# Shaping a minibinder for a YafO family toxin

How does a small helical protein grip a surface where oily leucines lie among charged and polar side chains? It has to cover the hydrophobic groups without stranding polar ones away from water. Here the target is a Pseudomonas YafO family toxin from a type II toxin-antitoxin system, and the binder has 64 residues. Every structure and every effect on binding below is computed rather than measured.

Target sequence: MIEISPFFDNAFDLSDHTEQSFRDALVLLFQSYIQSHGHKLAGRDAPYHRPPNTVVTDVCLRHVHLSPLQPDKGARLQWKRNRTSDRCLVYARSTCKHHLLIAYMNDGAHSQAQDYDYLKALATIAEKWLHKNNLFADTDPVF

Starting binder: HPPTVLEKIADIRRLIAARPGLLPSIVEIAGRILDRLEALAKGNDSREAHILAIIVGASIEAAI

Structure prediction before any mutation:
């Protein structure tokens, strides 16, 4: 089961039809990524490890990098070598493989990963979703 | 010539129609995006529309 948090929409101006289509395209990308255990526009996927011993690590809040939209030479090389970028989708996964898409970080995902209050807010959304649905956070590194 | 956005949309619709195993939710959201792109791309072959078509196409290819 794949659910979309209402918070996800905060990354987009949904009065703009192009941004509305972009939001829907990212949801489709995420659904395909999870269902097929990969997507050619998705890269490195990992839990956040910082800050340790907080709700961020307790819920195993995850992020998956997305292919850069208009990469310069350095960004193309980073993607080719590492499958990392400054764009990511933030999500939660339960032990029974339910997924919640929580946030899109556009252009500055590395800086936002150092904003621990922001990560804790996203992780709190994941925590509430897990508890509401009687689910447990999945810490397994594989799909 | 390189394909236009409208030609990419048509190719993606053919791909969806040829794939009986696609989940209804994927077909529905892809169709909604393609309908919006088609309406916006009439006479306008923008970079943003091409990016959206690429995302949709890659997502359909992944979902088979």
């Amino acid at each position: 089961m794949i659910e979309i948090s209402p918070f996800f929409d905060n990354a987009f101006d949904l009065s703009d039809h192009t941004e509305q289509s972009f939001r829907d395209a990212l949801v489709l990308l995420f659904q395909s990524y999870i269902q097929s255990h990969g997507h050619k526009l998705a890269g490195r996927d990992a839990p956040y490890h910082r800050p340790p011993n907080t709700v961020v690590t307790d819920v195993c809040l995850r992020h998956v990098h997305l292919s850069p939209l208009q990469p310069d030479k350095g960004a193309r090389l980073q993607w080719k070598r590492n499958r990392t970028s400054d764009r990511c989708l933030v999500y939660a996964r339960s032990t029974c493989k339910h997924h919640l898409l929580i946030a899109y970080m556009n252009d500055g995902a590395h800086s936002q990963a150092q904003d621990y209050d922001y990560l804790k807010a996203l992780a709190t959304i994941a925590e509430k979703w897990l508890h509401k649905n009687n689910l447990f956070a999945d810490t397994d590194p594989v799909f | 010539h390189p394909p236009t956005v409208l030609e990419k949309i048509a190719d993606i619709r053919r791909l969806i129609a040829a794939r009986p195993g696609l989940l209804p939710s994927i077909v529905e959201i892809a169709g909604r995006i393609l309908d919006r792109l088609e309406a916006l791309a009439k006479g306008n072959d923008s970079r943003e529309a091409h990016i959206l078509a690429i995302i949709v196409g890659a997502s359909i290819e992944a979902a088979i």

Each step mutates the current lead, the best binder so far.

## Around target Asp24 and the flanking loops

Step 1. Binder Arg32 forms a salt bridge with target Asp24. Is Arg32Glu expected to enhance or reduce affinity?

Result: Expected to do neither. Glu32 has no steady partner, while binder Arg36 gains a hydrogen bond to target Ser21, perhaps compensating. The start remains the current lead.

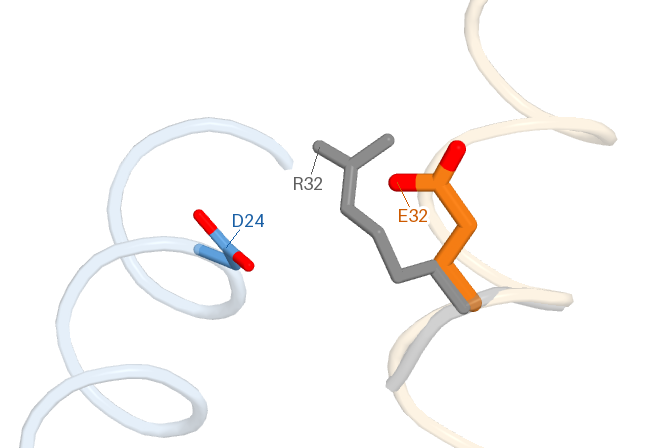
Arg32Glu beside target Asp24, with the old side chain gray, the new one orange and the target's residues blue. Dashes in these pictures mark polar contacts in a single prediction; some don't hold up in repeat predictions, and the text doesn't count them.

Step 2. Binder Arg36 also pairs with target Asp24, and binder Ala58 rests against target Lys40 and Leu41. Is Arg36Lys with Ala58Trp predicted to strengthen binding?

Result: No, predicted binding gets weaker. The binder cannot be placed reliably. Tryptophan may crowd the target loop, but neither mutation is tested alone.

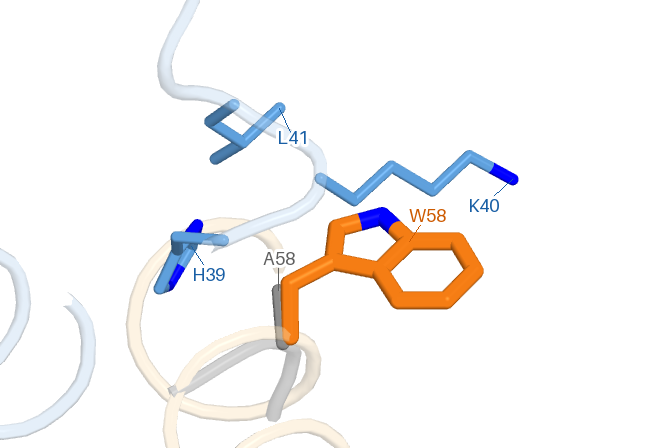
Ala58Trp with target His39, Lys40 and Leu41.

Step 3. Binder Ile29 lies against target Asp24 and Leu28. Relative to the current lead, would Ile29Arg be expected to raise or lower binding?

Result: It is predicted to raise it greatly, and it is carried forward. Arg29 lies along target Val27 and Leu28, despite the like charge of target Arg23 nearby. Binder Ser25 and Ile26 now engage target Gln31, while binder Arg32 loses its salt bridge. Arginine's long stem plausibly covers the hydrophobic patch while its tip stays hydrated.

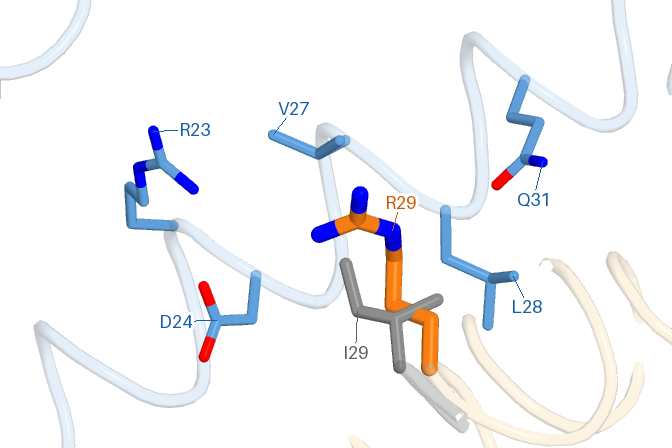
Ile29Arg with target Arg23, Val27, Leu28 and Gln31.

Step 4. Binder Arg29 covers target Val27 and Leu28, and binder Arg47 touches target Gln70. Is Arg29Asp with Arg47Tyr expected to enhance or reduce affinity?

Result: Expected to reduce it sharply. Tyr47 hydrogen-bonds to the backbone of target Leu69, but Asp29 only grazes the target, and binder Ser25 and Ile26 release target Gln31. Aspartate may be too short and polar for this patch.

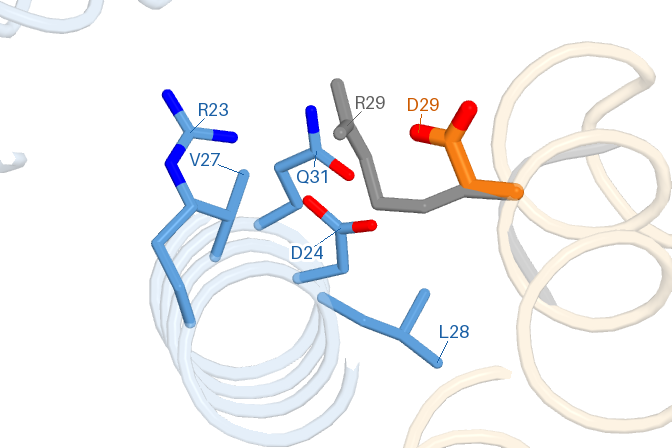
Arg29Asp with target Arg23, Val27, Leu28 and Gln31.

## The hydrophobic face and its neighbors

Step 5. Binder Ser59 touches target Leu28 and hydrogen-bonds with target Ser32 and His39. Does Ser59Trp strengthen modelled binding?

Result: No, modelled binding gets far weaker. No dependable complex emerges, probably because the large ring cannot fit serine's polar niche.

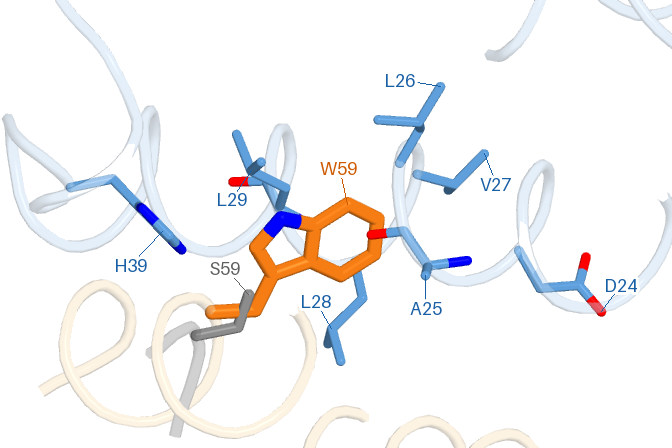
Ser59Trp laid onto the earlier design's pose, with target Leu28, Leu29 and His39.

Step 6. Binder Ile51 sits against target Leu69. Would Ile51Leu be expected to raise or lower binding?

Result: It is expected to lower it. Leu51 meets the same residue, so the contacts do not explain the loss.

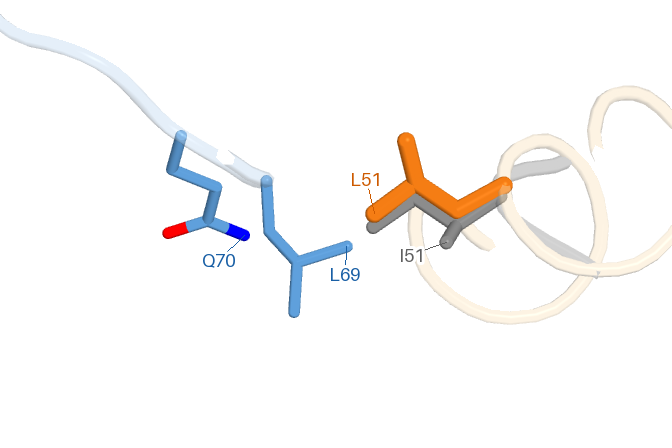
Ile51Leu with target Leu69 and Gln70.

Step 7. Binder Ala30 just brushes target Leu28. Is Ala30Ile expected to enhance or reduce affinity?

Result: Expected to reduce it greatly. The binder's placement becomes uncertain, suggesting too little room for a branched side chain.

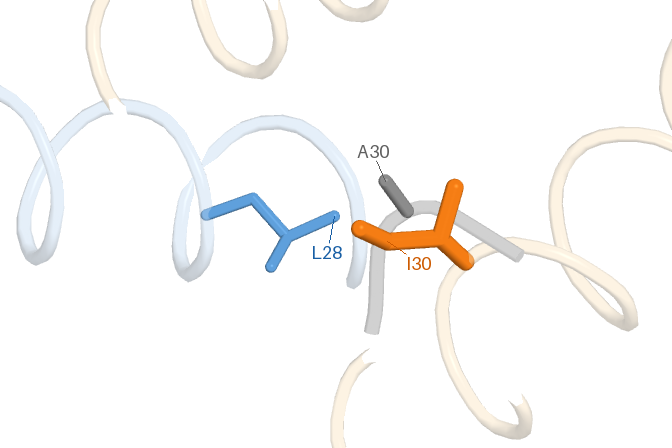
Ala30Ile with target Leu28.

Step 8. Binder Leu40 scarcely reaches target Thr18. Is Leu40Tyr predicted to strengthen binding?

Result: No, predicted binding stays about the same. Tyr40 leans on target His17, a contact perhaps too peripheral to matter.

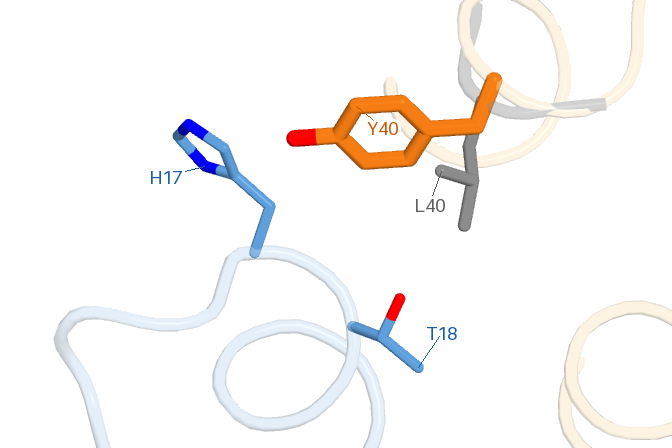
Leu40Tyr with target His17 and Thr18.

Step 9. Binder Val56 presses against target Leu28. Would Val56Phe be expected to raise or lower binding?

Result: It is predicted to lower it, and by a lot. The model finds no convincing arrangement, possibly because the ring holds the helices apart.

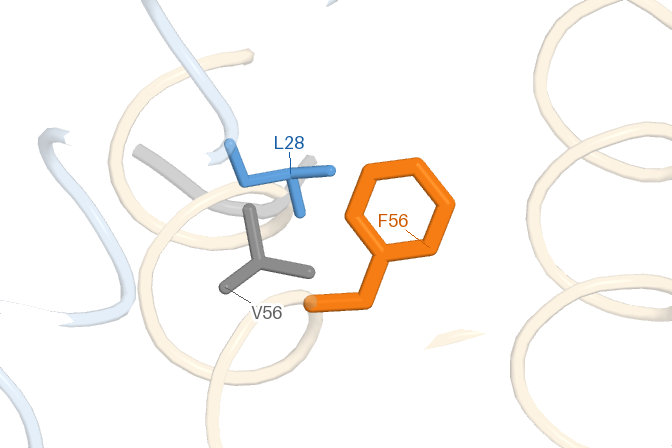
Val56Phe with target Leu28.

Step 10. Binder Leu52 contacts target Ser21 and Phe22. Is Leu52Ile expected to enhance or reduce affinity?

Result: Expected to enhance it, so it joins the current lead. Ile52 keeps the same partners. Binder Arg36 and Leu40 gain contact with target Gln20 and His17 respectively, while binder Ile33 leaves target Ala25. Branching nearer the backbone may subtly reseat the helices.

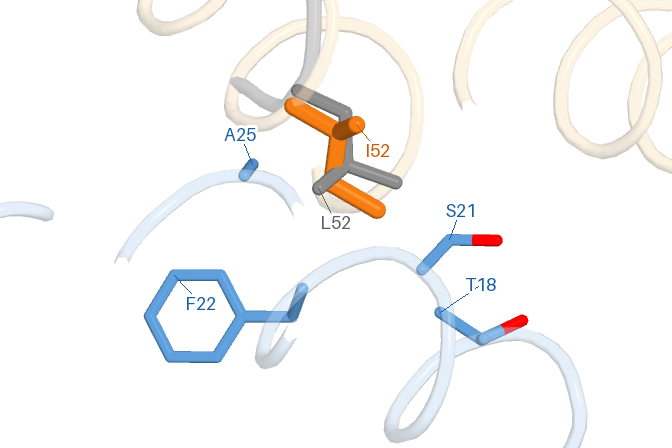
Leu52Ile with target Thr18, Ser21, Phe22 and Ala25.

Step 11. Binder Val56 still meets target Leu28. Does Val56Tyr strengthen computed binding?

Result: No, computed binding gets much weaker. As with phenylalanine, the complex is poorly defined, which suggests a space too tight for aromatic rings.

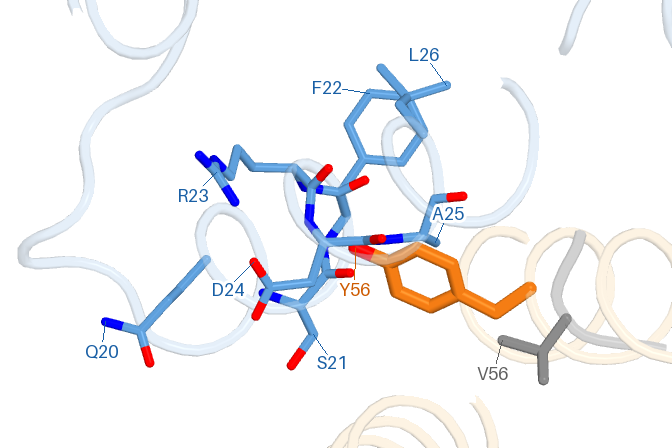
Val56Tyr laid onto the earlier design's pose, with target Gln20 through Leu26.

## The rim of the interface

Step 12. Binder Arg36 engages target Gln20 and Asp24, and binder Ala63 grazes target Ser32 and Ser36. Would Arg36Tyr with Ala63Glu be expected to raise or lower binding?

Result: The pair is expected to lower it. Tyr36 contacts target His17, Thr18 and Ser21, and Glu63 hydrogen-bonds to target Ser32 and Ser36. However, binder Ile33, Leu40 and Glu48 lose packing against target Leu28, His17 and Thr18 respectively. That may outweigh the new bonds, though neither mutation can be singled out.

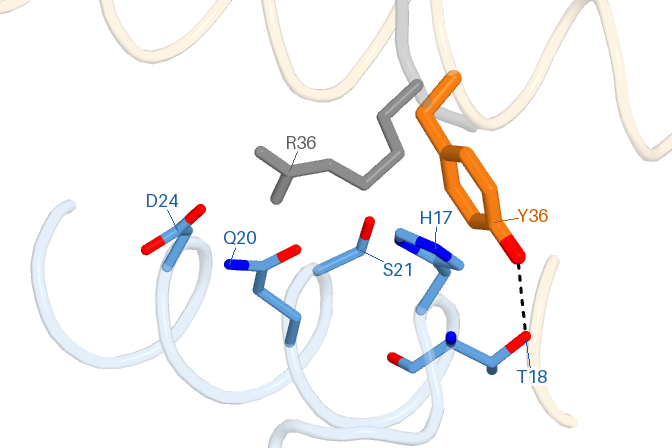
Arg36Tyr with target His17, Thr18, Gln20, Ser21 and Asp24.

Step 13. Binder Ala49 has no lasting target contact, and binder Ile54 only skims target Leu41. Is Ala49Leu with Ile54Asp expected to enhance or reduce affinity?

Result: Expected to enhance it, and both are carried forward. Leu49 brushes target Thr18, which binder Glu48 no longer packs against, and Asp54 skims target Leu41. These faint contacts explain neither the gain nor which mutation supplies it.

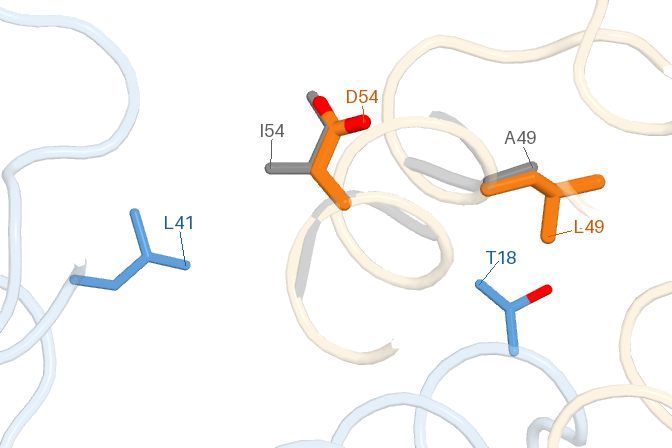
Ile54Asp and Ala49Leu with target Thr18 and Leu41.

Step 14. Binder Arg47 rests on target Gln70. Is Arg47Ser predicted to strengthen binding?

Result: No, predicted binding is about unchanged. Ser47 makes no steady contact, implying that arginine contributes little here.

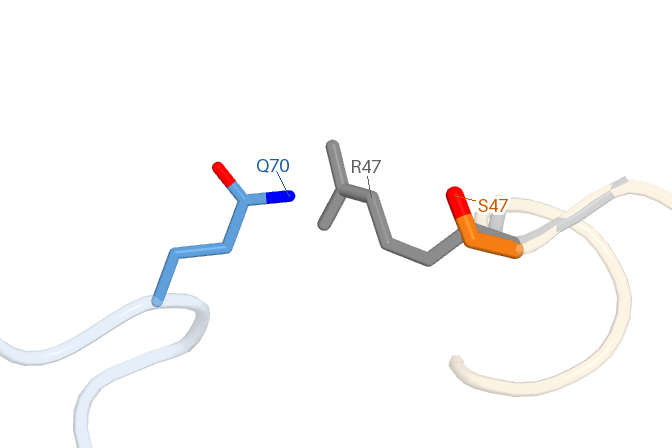
Arg47Ser with target Gln70.

Step 15. Binder Arg36 retains its salt bridge to target Asp24. Would Arg36Asp be expected to raise or lower binding?

Result: Neither; it is predicted to leave binding about unchanged. Asp36 sits near the like-charged target Asp24, and binder Arg47 gains a hydrogen bond to the backbone of target Leu69. Water may screen the repulsion.

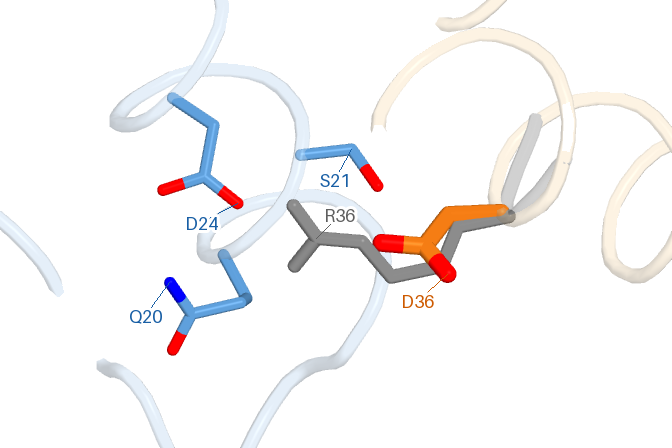
Arg36Asp with target Gln20, Ser21 and Asp24.

Step 16. Binder Arg47 still touches target Gln70. Is Arg47Tyr alone expected to enhance or reduce affinity?

Result: Expected to do neither. Tyr47 keeps that contact and bonds to the backbone of target Leu69, while binder Ile51 reaches target Phe22. This tolerance points to Arg29Asp as the likely cause of the loss in step 4.

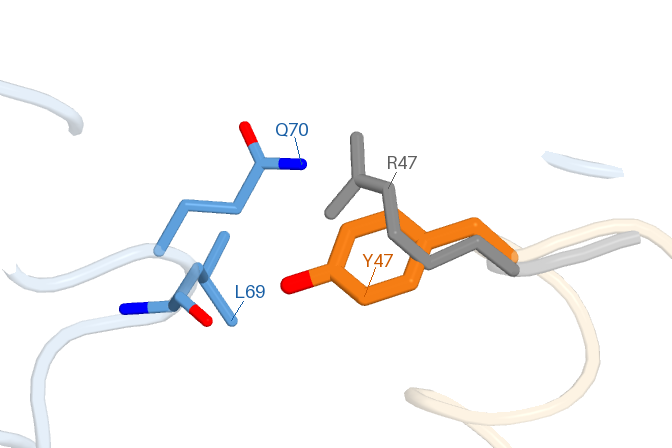
Arg47Tyr with target Leu69 and Gln70.

Step 17. In the current lead, binder Arg36 pairs with target Asp24. Does Arg36Ala strengthen modelled binding?

Result: No, modelled binding stays about level. Ala36 merely grazes target Ser21, so the salt bridge appears dispensable.

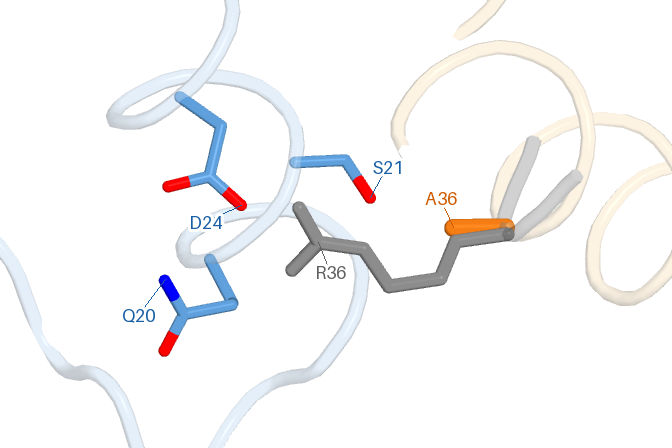
Arg36Ala with target Gln20, Ser21 and Asp24.

Step 18. Binder Glu48 lightly touches target Thr18, as binder Ala63 does target Ser32 and Ser36. Would Glu48Gln with Ala63Ser be expected to raise or lower binding?

Result: Most likely neither. Gln48 settles against target Thr18 and Ser63 hydrogen-bonds to target Ser32, perhaps only replacing interactions with water.

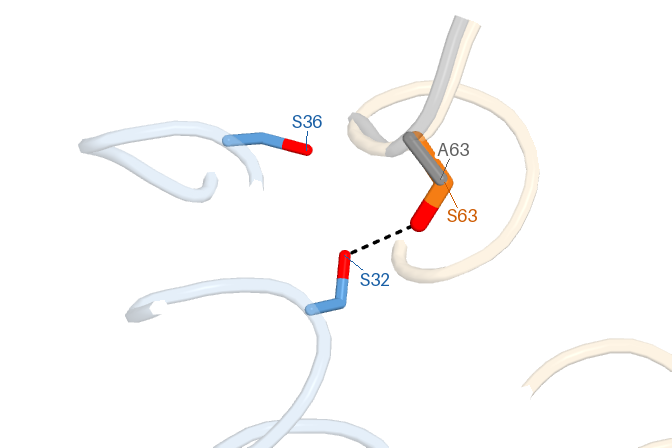
Ala63Ser with target Ser32 and Ser36.

## The whole interface

The best design comes from step 13 and carries Ile29Arg, Ala49Leu, Leu52Ile and Ile54Asp. It is predicted to bind far better than the start, with a confidently modelled interface.

Final binder: HPPTVLEKIADIRRLIAARPGLLPSIVERAGRILDRLEALAKGNDSRELHIIADIVGASIEAAI

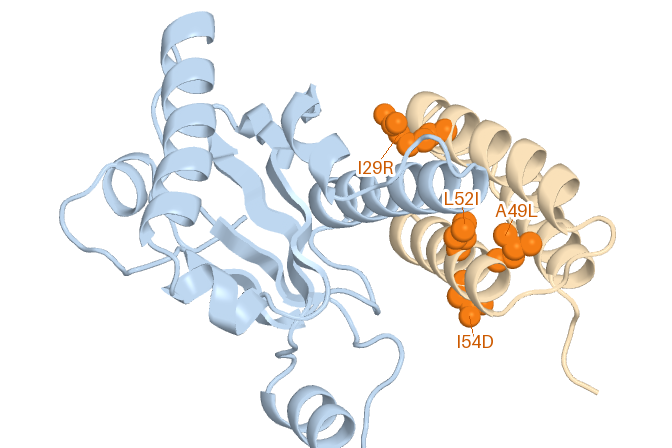
The final complex, with the target pale blue, the binder pale orange and side chains that differ from the start as orange spheres.

What does this target want from a binder? The predictions favor a close-fitting aliphatic core. Binder Ile33 on helix 2 and Val56 on helix 3 cover target Leu28, while binder Ile55 spans target Phe22, Ala25, Leu29 and Leu41, although positions 33 and 55 are never varied. Isoleucine is preferred over leucine at binder positions 51 and 52.

Beside that core, the predictions favor arginine at binder position 29, which in the final design covers target Val27 and Leu28 and hydrogen-bonds to target Gln31. They also favor a small hydrogen-bonding serine at binder position 59, and binder Leu49 and Asp54 as a pair. Salt bridges to target Asp24 seem individually expendable, and extra hydrogen bonds at the rim bring no evident gain.

The changes to avoid, by these predictions, are added bulk at binder positions 30, 56 and 59, probably tryptophan at 58, and probably a short acidic side chain at 29.